Engineer: The target is Protein DsrB from Chimaeribacter: MQVNDLVTVKTDGGPRREGVILAVEQFNEGVMYLVQLEDYPTGIWFFNEVDSLDGTFVEPRTPPSSS

The starting minibinder is: MRRKAFRVLRIFANRYRDDEDVQKIVEKYEQKLRDLVESGESDEAIIALLFDFLYELKEHVPPEQISNFMYFIRRVFGVSSSKFRIYYRLILQ

Backbone model:
Amino acid sequence: MQVNDLVTVKTDGGPRREGVILAVEQFNEGVMYLVQLEDYPTGIWFFNEVDSLDGTFVEPRTPPSSS
Amino acid sequence: MRRKAFRVLRIFANRYRDDEDVQKIVEKYEQKLRDLVESGESDEAIIALLFDFLYELKEHVPPEQISNFMYFIRRVFGVSSSKFRIYYRLILQ
């Protein structure tokens, strides 16, 4: 996932919300994504843990590129 | 190492660089973190400092941003479930 990708984000108790990636920060424990939402146009940071058991907070809406 | 804690503060500084109140809070906590590192304080003290930082920031940033960083800190710094619930209730109610 990269900047400008369309994504969905996990919300607390509600449906997943649609957003756009504005920035990415790499960590050994996972990847943080700054995701633009309708009510937060400057974005909210979300953290996708490596090996998360409950799924990921940020999921792509576009398929990844083949290599 | 305490570099991840400084990185958290830098991420907030960059994200809210147009907010003078957030900038003042980040500067205050960067100094507190430098003092802790120089004193050789425990990882527990650094974790508490980061949650204090989020508590002060909660009036200036969306609660979702605070919540997401609390979970990040729990995972990355290894906070126990019982301590995490105490901080979560204190900060976000």

Analyst: Nothing here is measured; all structures and outcomes are computed predictions.

Engineer: With I11→Y and F72→M in the binder, does predicted binding go down?

Analyst: Yes, sharply. In the starting design, our baseline, I11 on helix 1 rests against target F27 and W45, while F72 on helix 4 meets target F27, M32 and F47. The mutant cannot be placed reliably on the target. Its fit to this hydrophobic patch may be spoiled, but neither substitution can be blamed alone. Both are dropped.

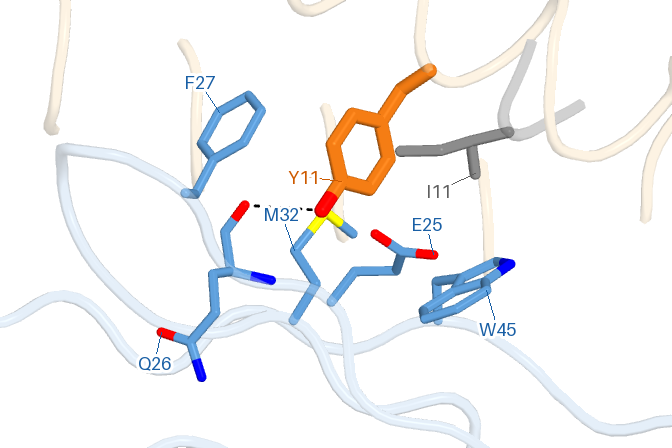
I11→Y near target E25, Q26, F27, M32 and W45, with the old side chain gray, the new one orange and target residues blue. Each close-up shows one of several predicted models, with close polar atoms joined by dashes; the text follows the consensus of the predictions, so the two can differ.

Engineer: Is K4→Q an improvement over the baseline?

Analyst: No, it is predicted to be a large step backward. K4 on helix 1 forms a salt bridge with target E29, and with glutamine no dependable binding mode emerges. A neutral amide cannot replace that charge pairing, which probably helps position the helix. K4 stays.

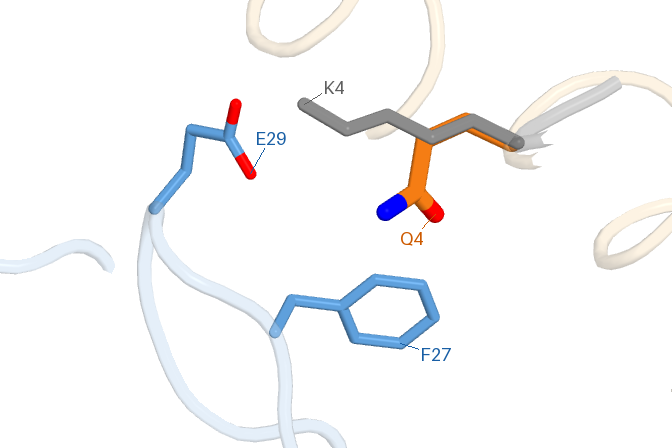
K4→Q laid onto the earlier design's pose, with target F27 and E29.

Engineer: Can the V76→P mutant out-bind the baseline?

Analyst: No, it falls short in the prediction. V76 on helix 4 touches target E29 and F47, whereas the mutant's placement is uncertain. Proline lacks the backbone NH used in helical hydrogen bonds, so it may distort this part of the helix. Valine is kept.

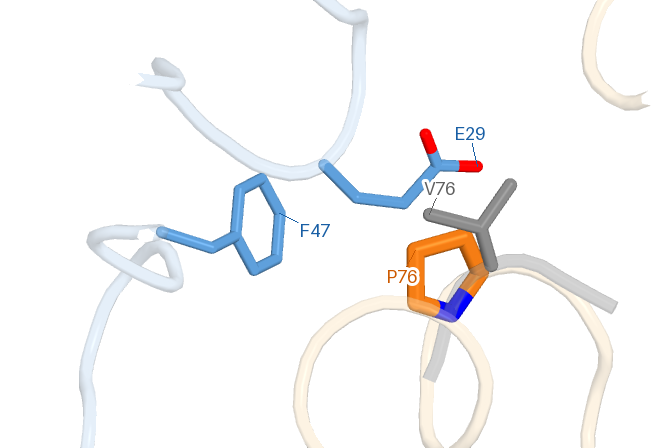
V76→P with target E29 and F47.

Engineer: Is R15→F likely to gain or lose affinity?

Analyst: Likely neither; predicted affinity holds. R15 on helix 1 lies against target L34, T42 and W45, hydrogen bonding to T42 and to the backbone of T42 and G43. Phenylalanine keeps only the packing with target L34 and T42, which suggests those hydrogen bonds bring little net benefit. The baseline is unchanged.

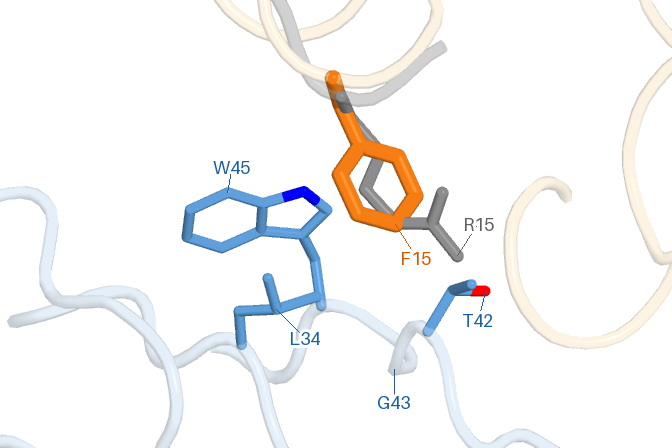
R15→F with target L34, T42, G43 and W45.

Engineer: Good or bad for binding: R7→V with E64→F?

Analyst: Very bad, as modelled. R7 on helix 1 makes a salt bridge to target E25, hydrogen bonds to the backbone of target Q26 and leans on target F27. E64 on helix 4 only grazes target Y40 and I44. The mutant has no trustworthy placement. Losing arginine's polar contacts is a plausible cause, though this pair cannot establish it. Neither is kept.

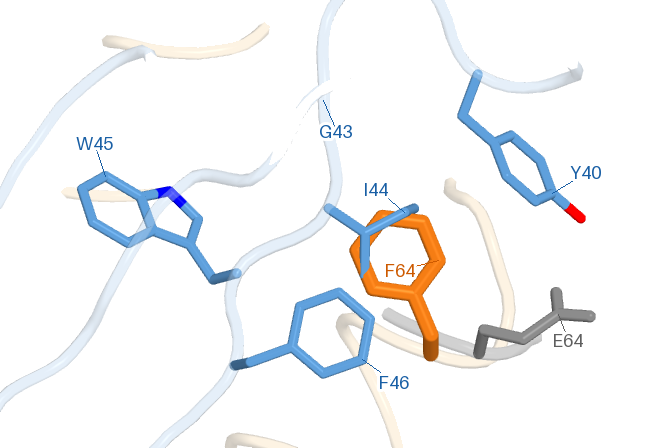
E64→F laid onto the earlier design's pose, with target Y40, G43, I44, W45 and F46.

Engineer: Verdict on R15→V?

Analyst: Predicted to be beneficial. Valine gives up arginine's hydrogen bonds but stays against target L34 and W45. Binder I11 gains contact with target E25 and binder Q65 bonds to the backbone of target G43, while binder N68 loses target F46. Since phenylalanine missed target W45 and only tied, a compact hydrophobic side chain seems to fit best. This mutant becomes the baseline.

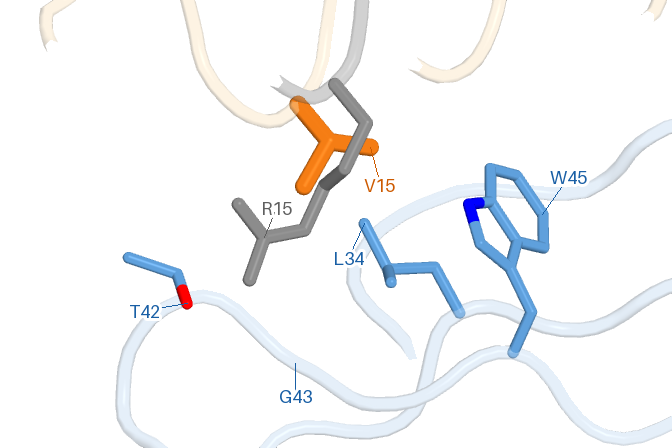
R15→V with target L34, T42, G43 and W45.

Engineer: After N68→Q and S81→E, does binding go down?

Analyst: No, predicted binding goes up instead. N68 on helix 4 hydrogen bonds to the backbone of target W45. The longer glutamine bonds to the backbone of target F47 and nestles against target W45, F46 and F57. Binder Y71 also reaches target F57, although binder Q65 loses its bond to target G43 and binder V76 leaves target F47. Position 81 on helix 5 has no lasting contact either way, so glutamine is the likelier contributor, but it is not isolated. Both enter the baseline.

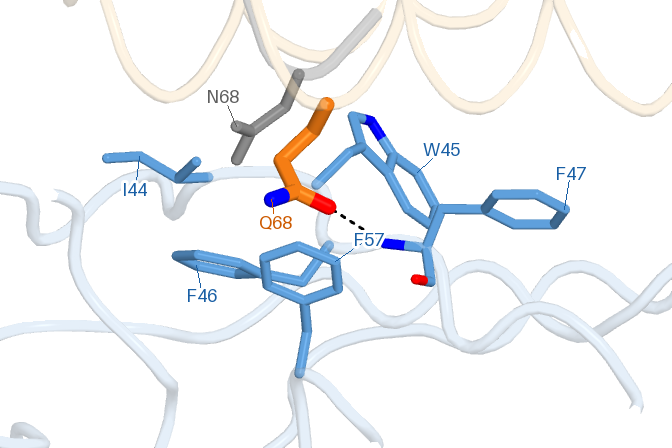
N68→Q with target I44, W45, F46, F47 and F57.

Engineer: Is the mutant with P62→L, R75→K and Y88→K an improvement?

Analyst: No, it is a predicted step backward. Either residue at loop position 62 touches target Y40 and I44, and position 88 on helix 5 makes no persistent contact. On helix 4, lysine keeps R75's contact with target F47 and E49, but loses the E49 salt bridge, the E29 contact and a bond to the backbone of target V50. That may outweigh new contacts from binder I11 and Y71, though the substitutions are not separated. All are dropped.

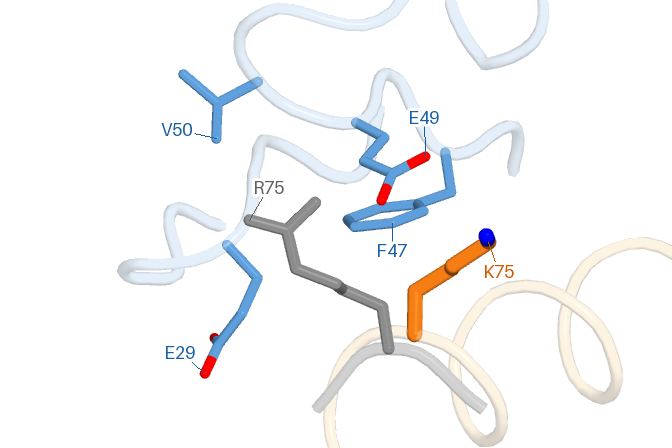
R75→K with target E29, F47, E49 and V50.

Engineer: Can F12→L, S39→R and P63→A together out-bind the baseline?

Analyst: Yes, in the prediction they can. These positions, on helices 1, 2 and 4 respectively, have no consistent target contact before or after. The backbone of binder I11 gains a hydrogen bond to target W45, perhaps through a small shift in how the helices sit. The contacts do not reveal which substitution matters. All three join the baseline.

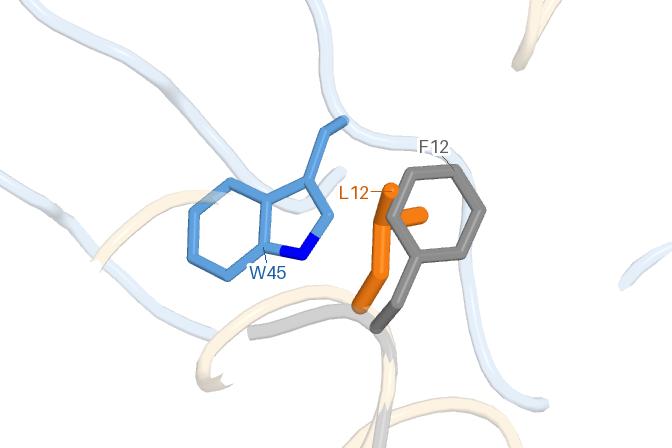
F12→L with target W45.

Engineer: Is R75→N likely to gain or lose affinity?

Analyst: It is expected to lose affinity. Arginine spans target E29, F47 and E49, forming a salt bridge with E49. The short, neutral asparagine reaches only target E49, with a hydrogen bond. Binder E64 picks up target T11, but that apparently cannot make up for the lost reach and charge. R75 stays.

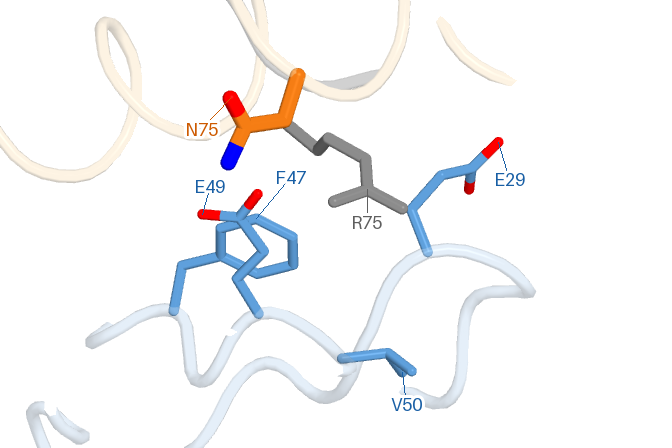
R75→N with target E29, F47, E49 and V50.

Engineer: Good or bad for binding: F69→M?

Analyst: Neither, as computed. Methionine covers target M32 and W45 from helix 4 just as phenylalanine does, and binder E64 adds a contact with target T11. Hydrophobic bulk seems sufficient here without a ring. The baseline keeps F69.

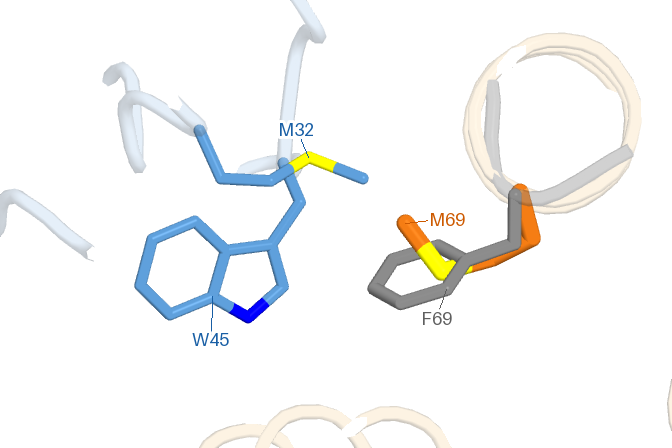
F69→M with target M32 and W45.

Engineer: Verdict on Q68→F, V76→Y and Y88→L?

Analyst: Strongly detrimental in the prediction. In the baseline, Q68 bonds to the backbone of target F47 amid aromatic side chains, V76 touches target E29, and Y88 just brushes target D12. The mutant finds no convincing position on the target. Larger rings on helix 4 might crowd the interface, but there are no reliable contacts to confirm it. None is carried forward.

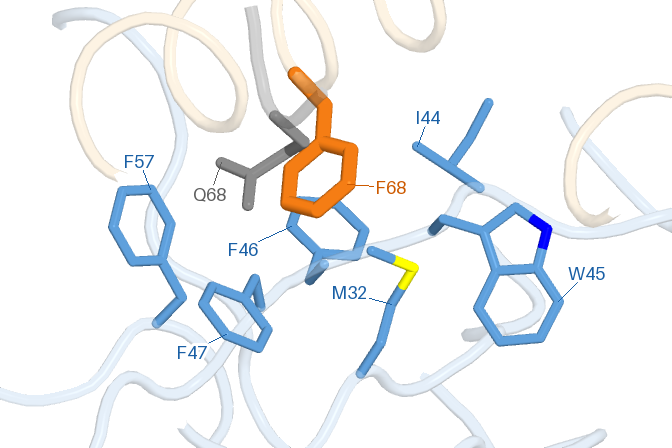
Q68→F with target M32, I44, W45, F46, F47 and F57.

Engineer: With Q68→F and F69→Y, does binding go down?

Analyst: Yes, predicted binding falls steeply. F68 still meets target F46 and F57, but loses target W45 and cannot hydrogen bond to the F47 backbone. Y69 retains target M32 and W45. Among other shifts, binder I11 and E64 lose their hydrogen bonds to target W45 and D12, while E64 gains one to target Y40. The missing amide or the added hydroxyl could be responsible. The baseline stands.

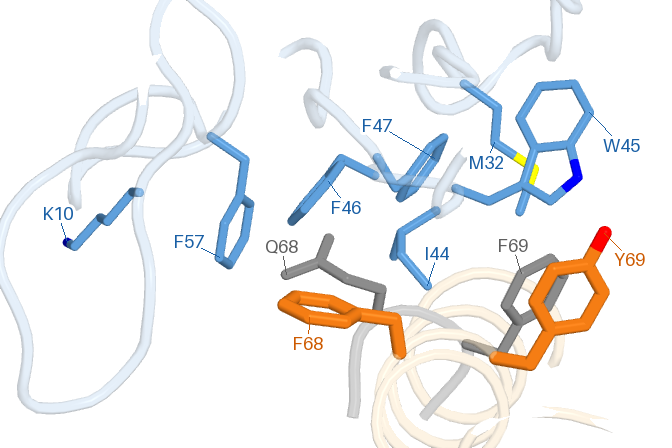
Q68→F and F69→Y with target K10, M32, I44, W45, F46, F47 and F57.

Engineer: Is R7→V alone an improvement?

Analyst: No, it is a large predicted setback. Valine still touches target F27, but the salt bridge to target E25 and the bond to the Q26 backbone disappear. Binder I11 also loses target E25 and its bond to target W45, and binder V15 loses target L34. With the substitution isolated, arginine looks like an anchor for helix 1, and it stays.

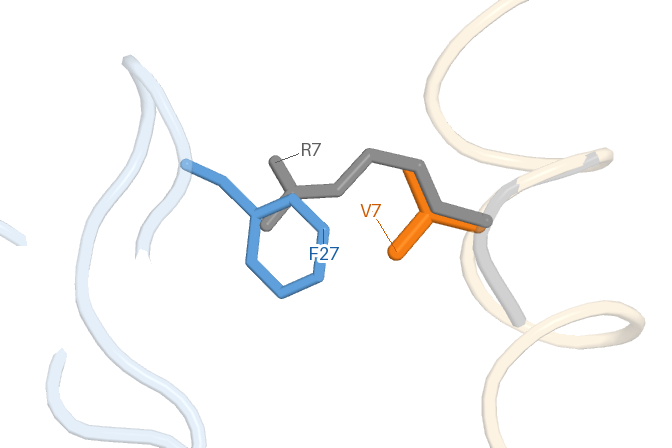
R7→V with target F27, the old binder laid onto the new pose.

Engineer: Can P62→L with R75→K out-bind the baseline?

Analyst: No, it is predicted to fall short. Leucine preserves proline's contacts with target Y40 and I44. Lysine touches only target E49, without the salt bridge, while binder Y71 gains target F47 and a hydrogen bond to E49. So the pair is unfavorable even without Y88→K. Arginine's broad guanidinium may suit this site better than lysine's amine, though losing proline's rigidity could also matter. Neither is kept.

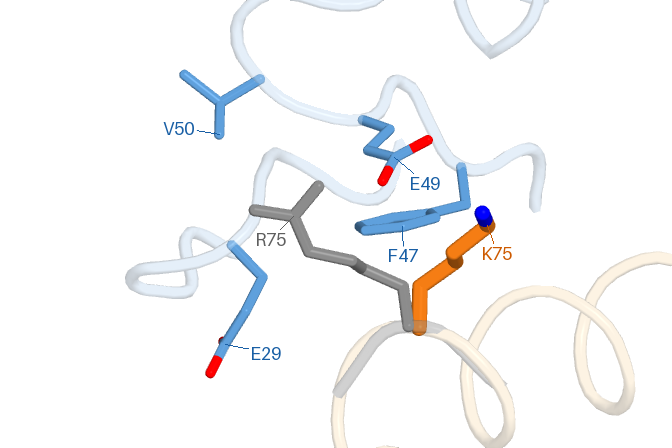
R75→K with target E29, F47, E49 and V50.

Engineer: Would I11→V, E64→R and Q65→H gain or lose affinity?

Analyst: They are expected to lose it. V11 and, on helix 4, H65 preserve their predecessors' contacts. E64 touches target D12, I44 and F46 and bonds to the D12 backbone despite their like charges. R64 keeps only target F46 and sits near the positive target R17. Binder S67 also loses its bond to target D12, while binder V15 gains target T42. Position 64 is a plausible but unproven cause, and all three are dropped.

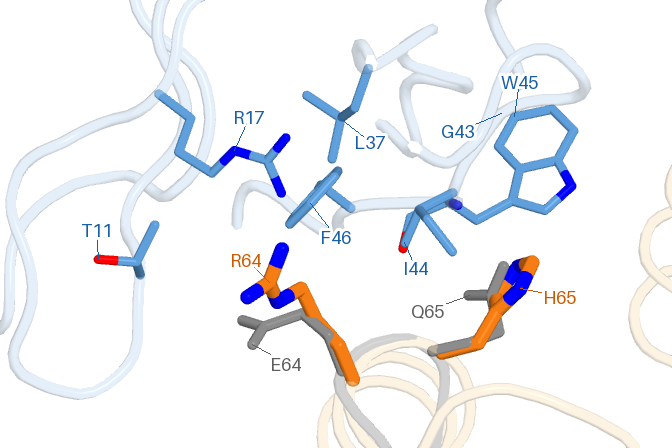
E64→R and Q65→H with target T11, R17, L37, G43, I44, W45 and F46.

Engineer: Good or bad for binding: Q68→R?

Analyst: Bad, as modelled. Arginine still lies against target W45, F46 and F57 but lacks the bond to the F47 backbone. Binder E64 loses target D12 and F46, although binder V15 and V76 gain contacts. Asparagine and phenylalanine also lack that F47 bond, suggesting that glutamine's length and amide both matter. Q68 stays.

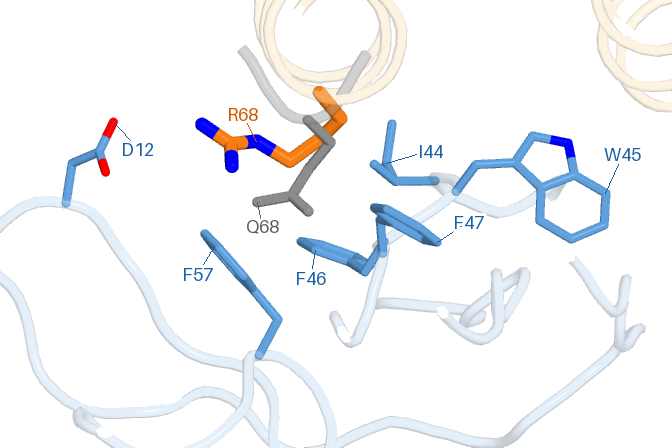
Q68→R with target D12, I44, W45, F46, F47 and F57.

Engineer: Verdict on Y71→F?

Analyst: Neutral in the prediction. The ring on helix 4 still meets target F57, but removing the hydroxyl ends its hydrogen bond to target D12. Binder S67 loses its bond to that aspartate too, and binder E64 no longer presses its like charge against it. These effects may cancel. The baseline keeps Y71.

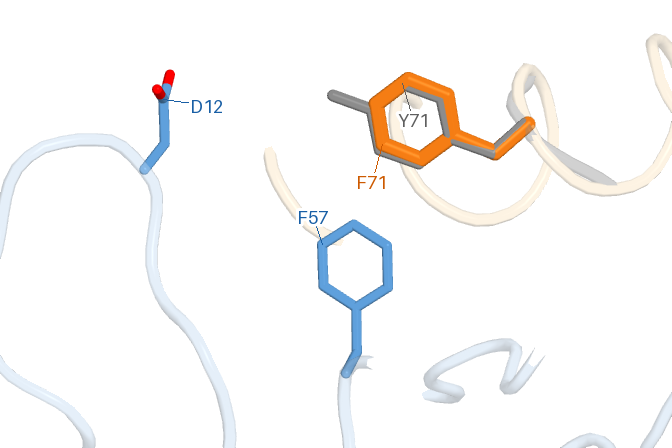
Y71→F with target D12 and F57.

Engineer: Which design is best overall?

Analyst: The one carrying F12→L, R15→V, S39→R, P63→A, N68→Q and S81→E. It is predicted to be far better than the start, with a confidently modelled interface.

Its sequence is: MRRKAFRVLRILANVYRDDEDVQKIVEKYEQKLRDLVERGESDEAIIALLFDFLYELKEHVPAEQISQFMYFIRRVFGVSESKFRIYYRLILQ

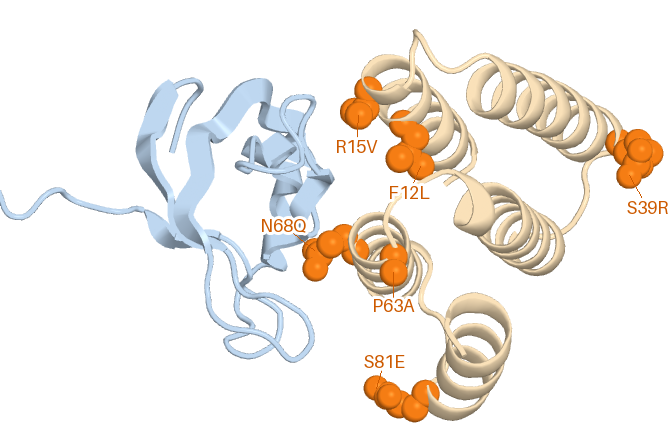
The whole final complex, with the target pale blue, the binder pale orange and side chains that differ from the start as orange spheres.

Engineer: What does this target want from a binder?

Analyst: The predictions favor hydrophobic cover for the target's strands around F27, M32, L34, W45 and F47, supplied by binder I11, V15, F69 and F72. A compact side chain does best at 15, while methionine is tolerated at 69 and phenylalanine at 71.

Around that patch, they favor positive side chains facing the target's glutamates: binder K4 with target E29, R7 with E25, and R75 with E49. They also favor hydrogen bonds to the target's backbone, from binder Q65 to W45 and especially from binder Q68 to F47.

They argue against removing the charge at binder position 4, shortening the arginines at 7 or 75, replacing glutamine at 68, or putting proline at 76. Keeping binder I11, P62, E64, Q65 and F72 is prudent, though their substitutions appear only in combinations.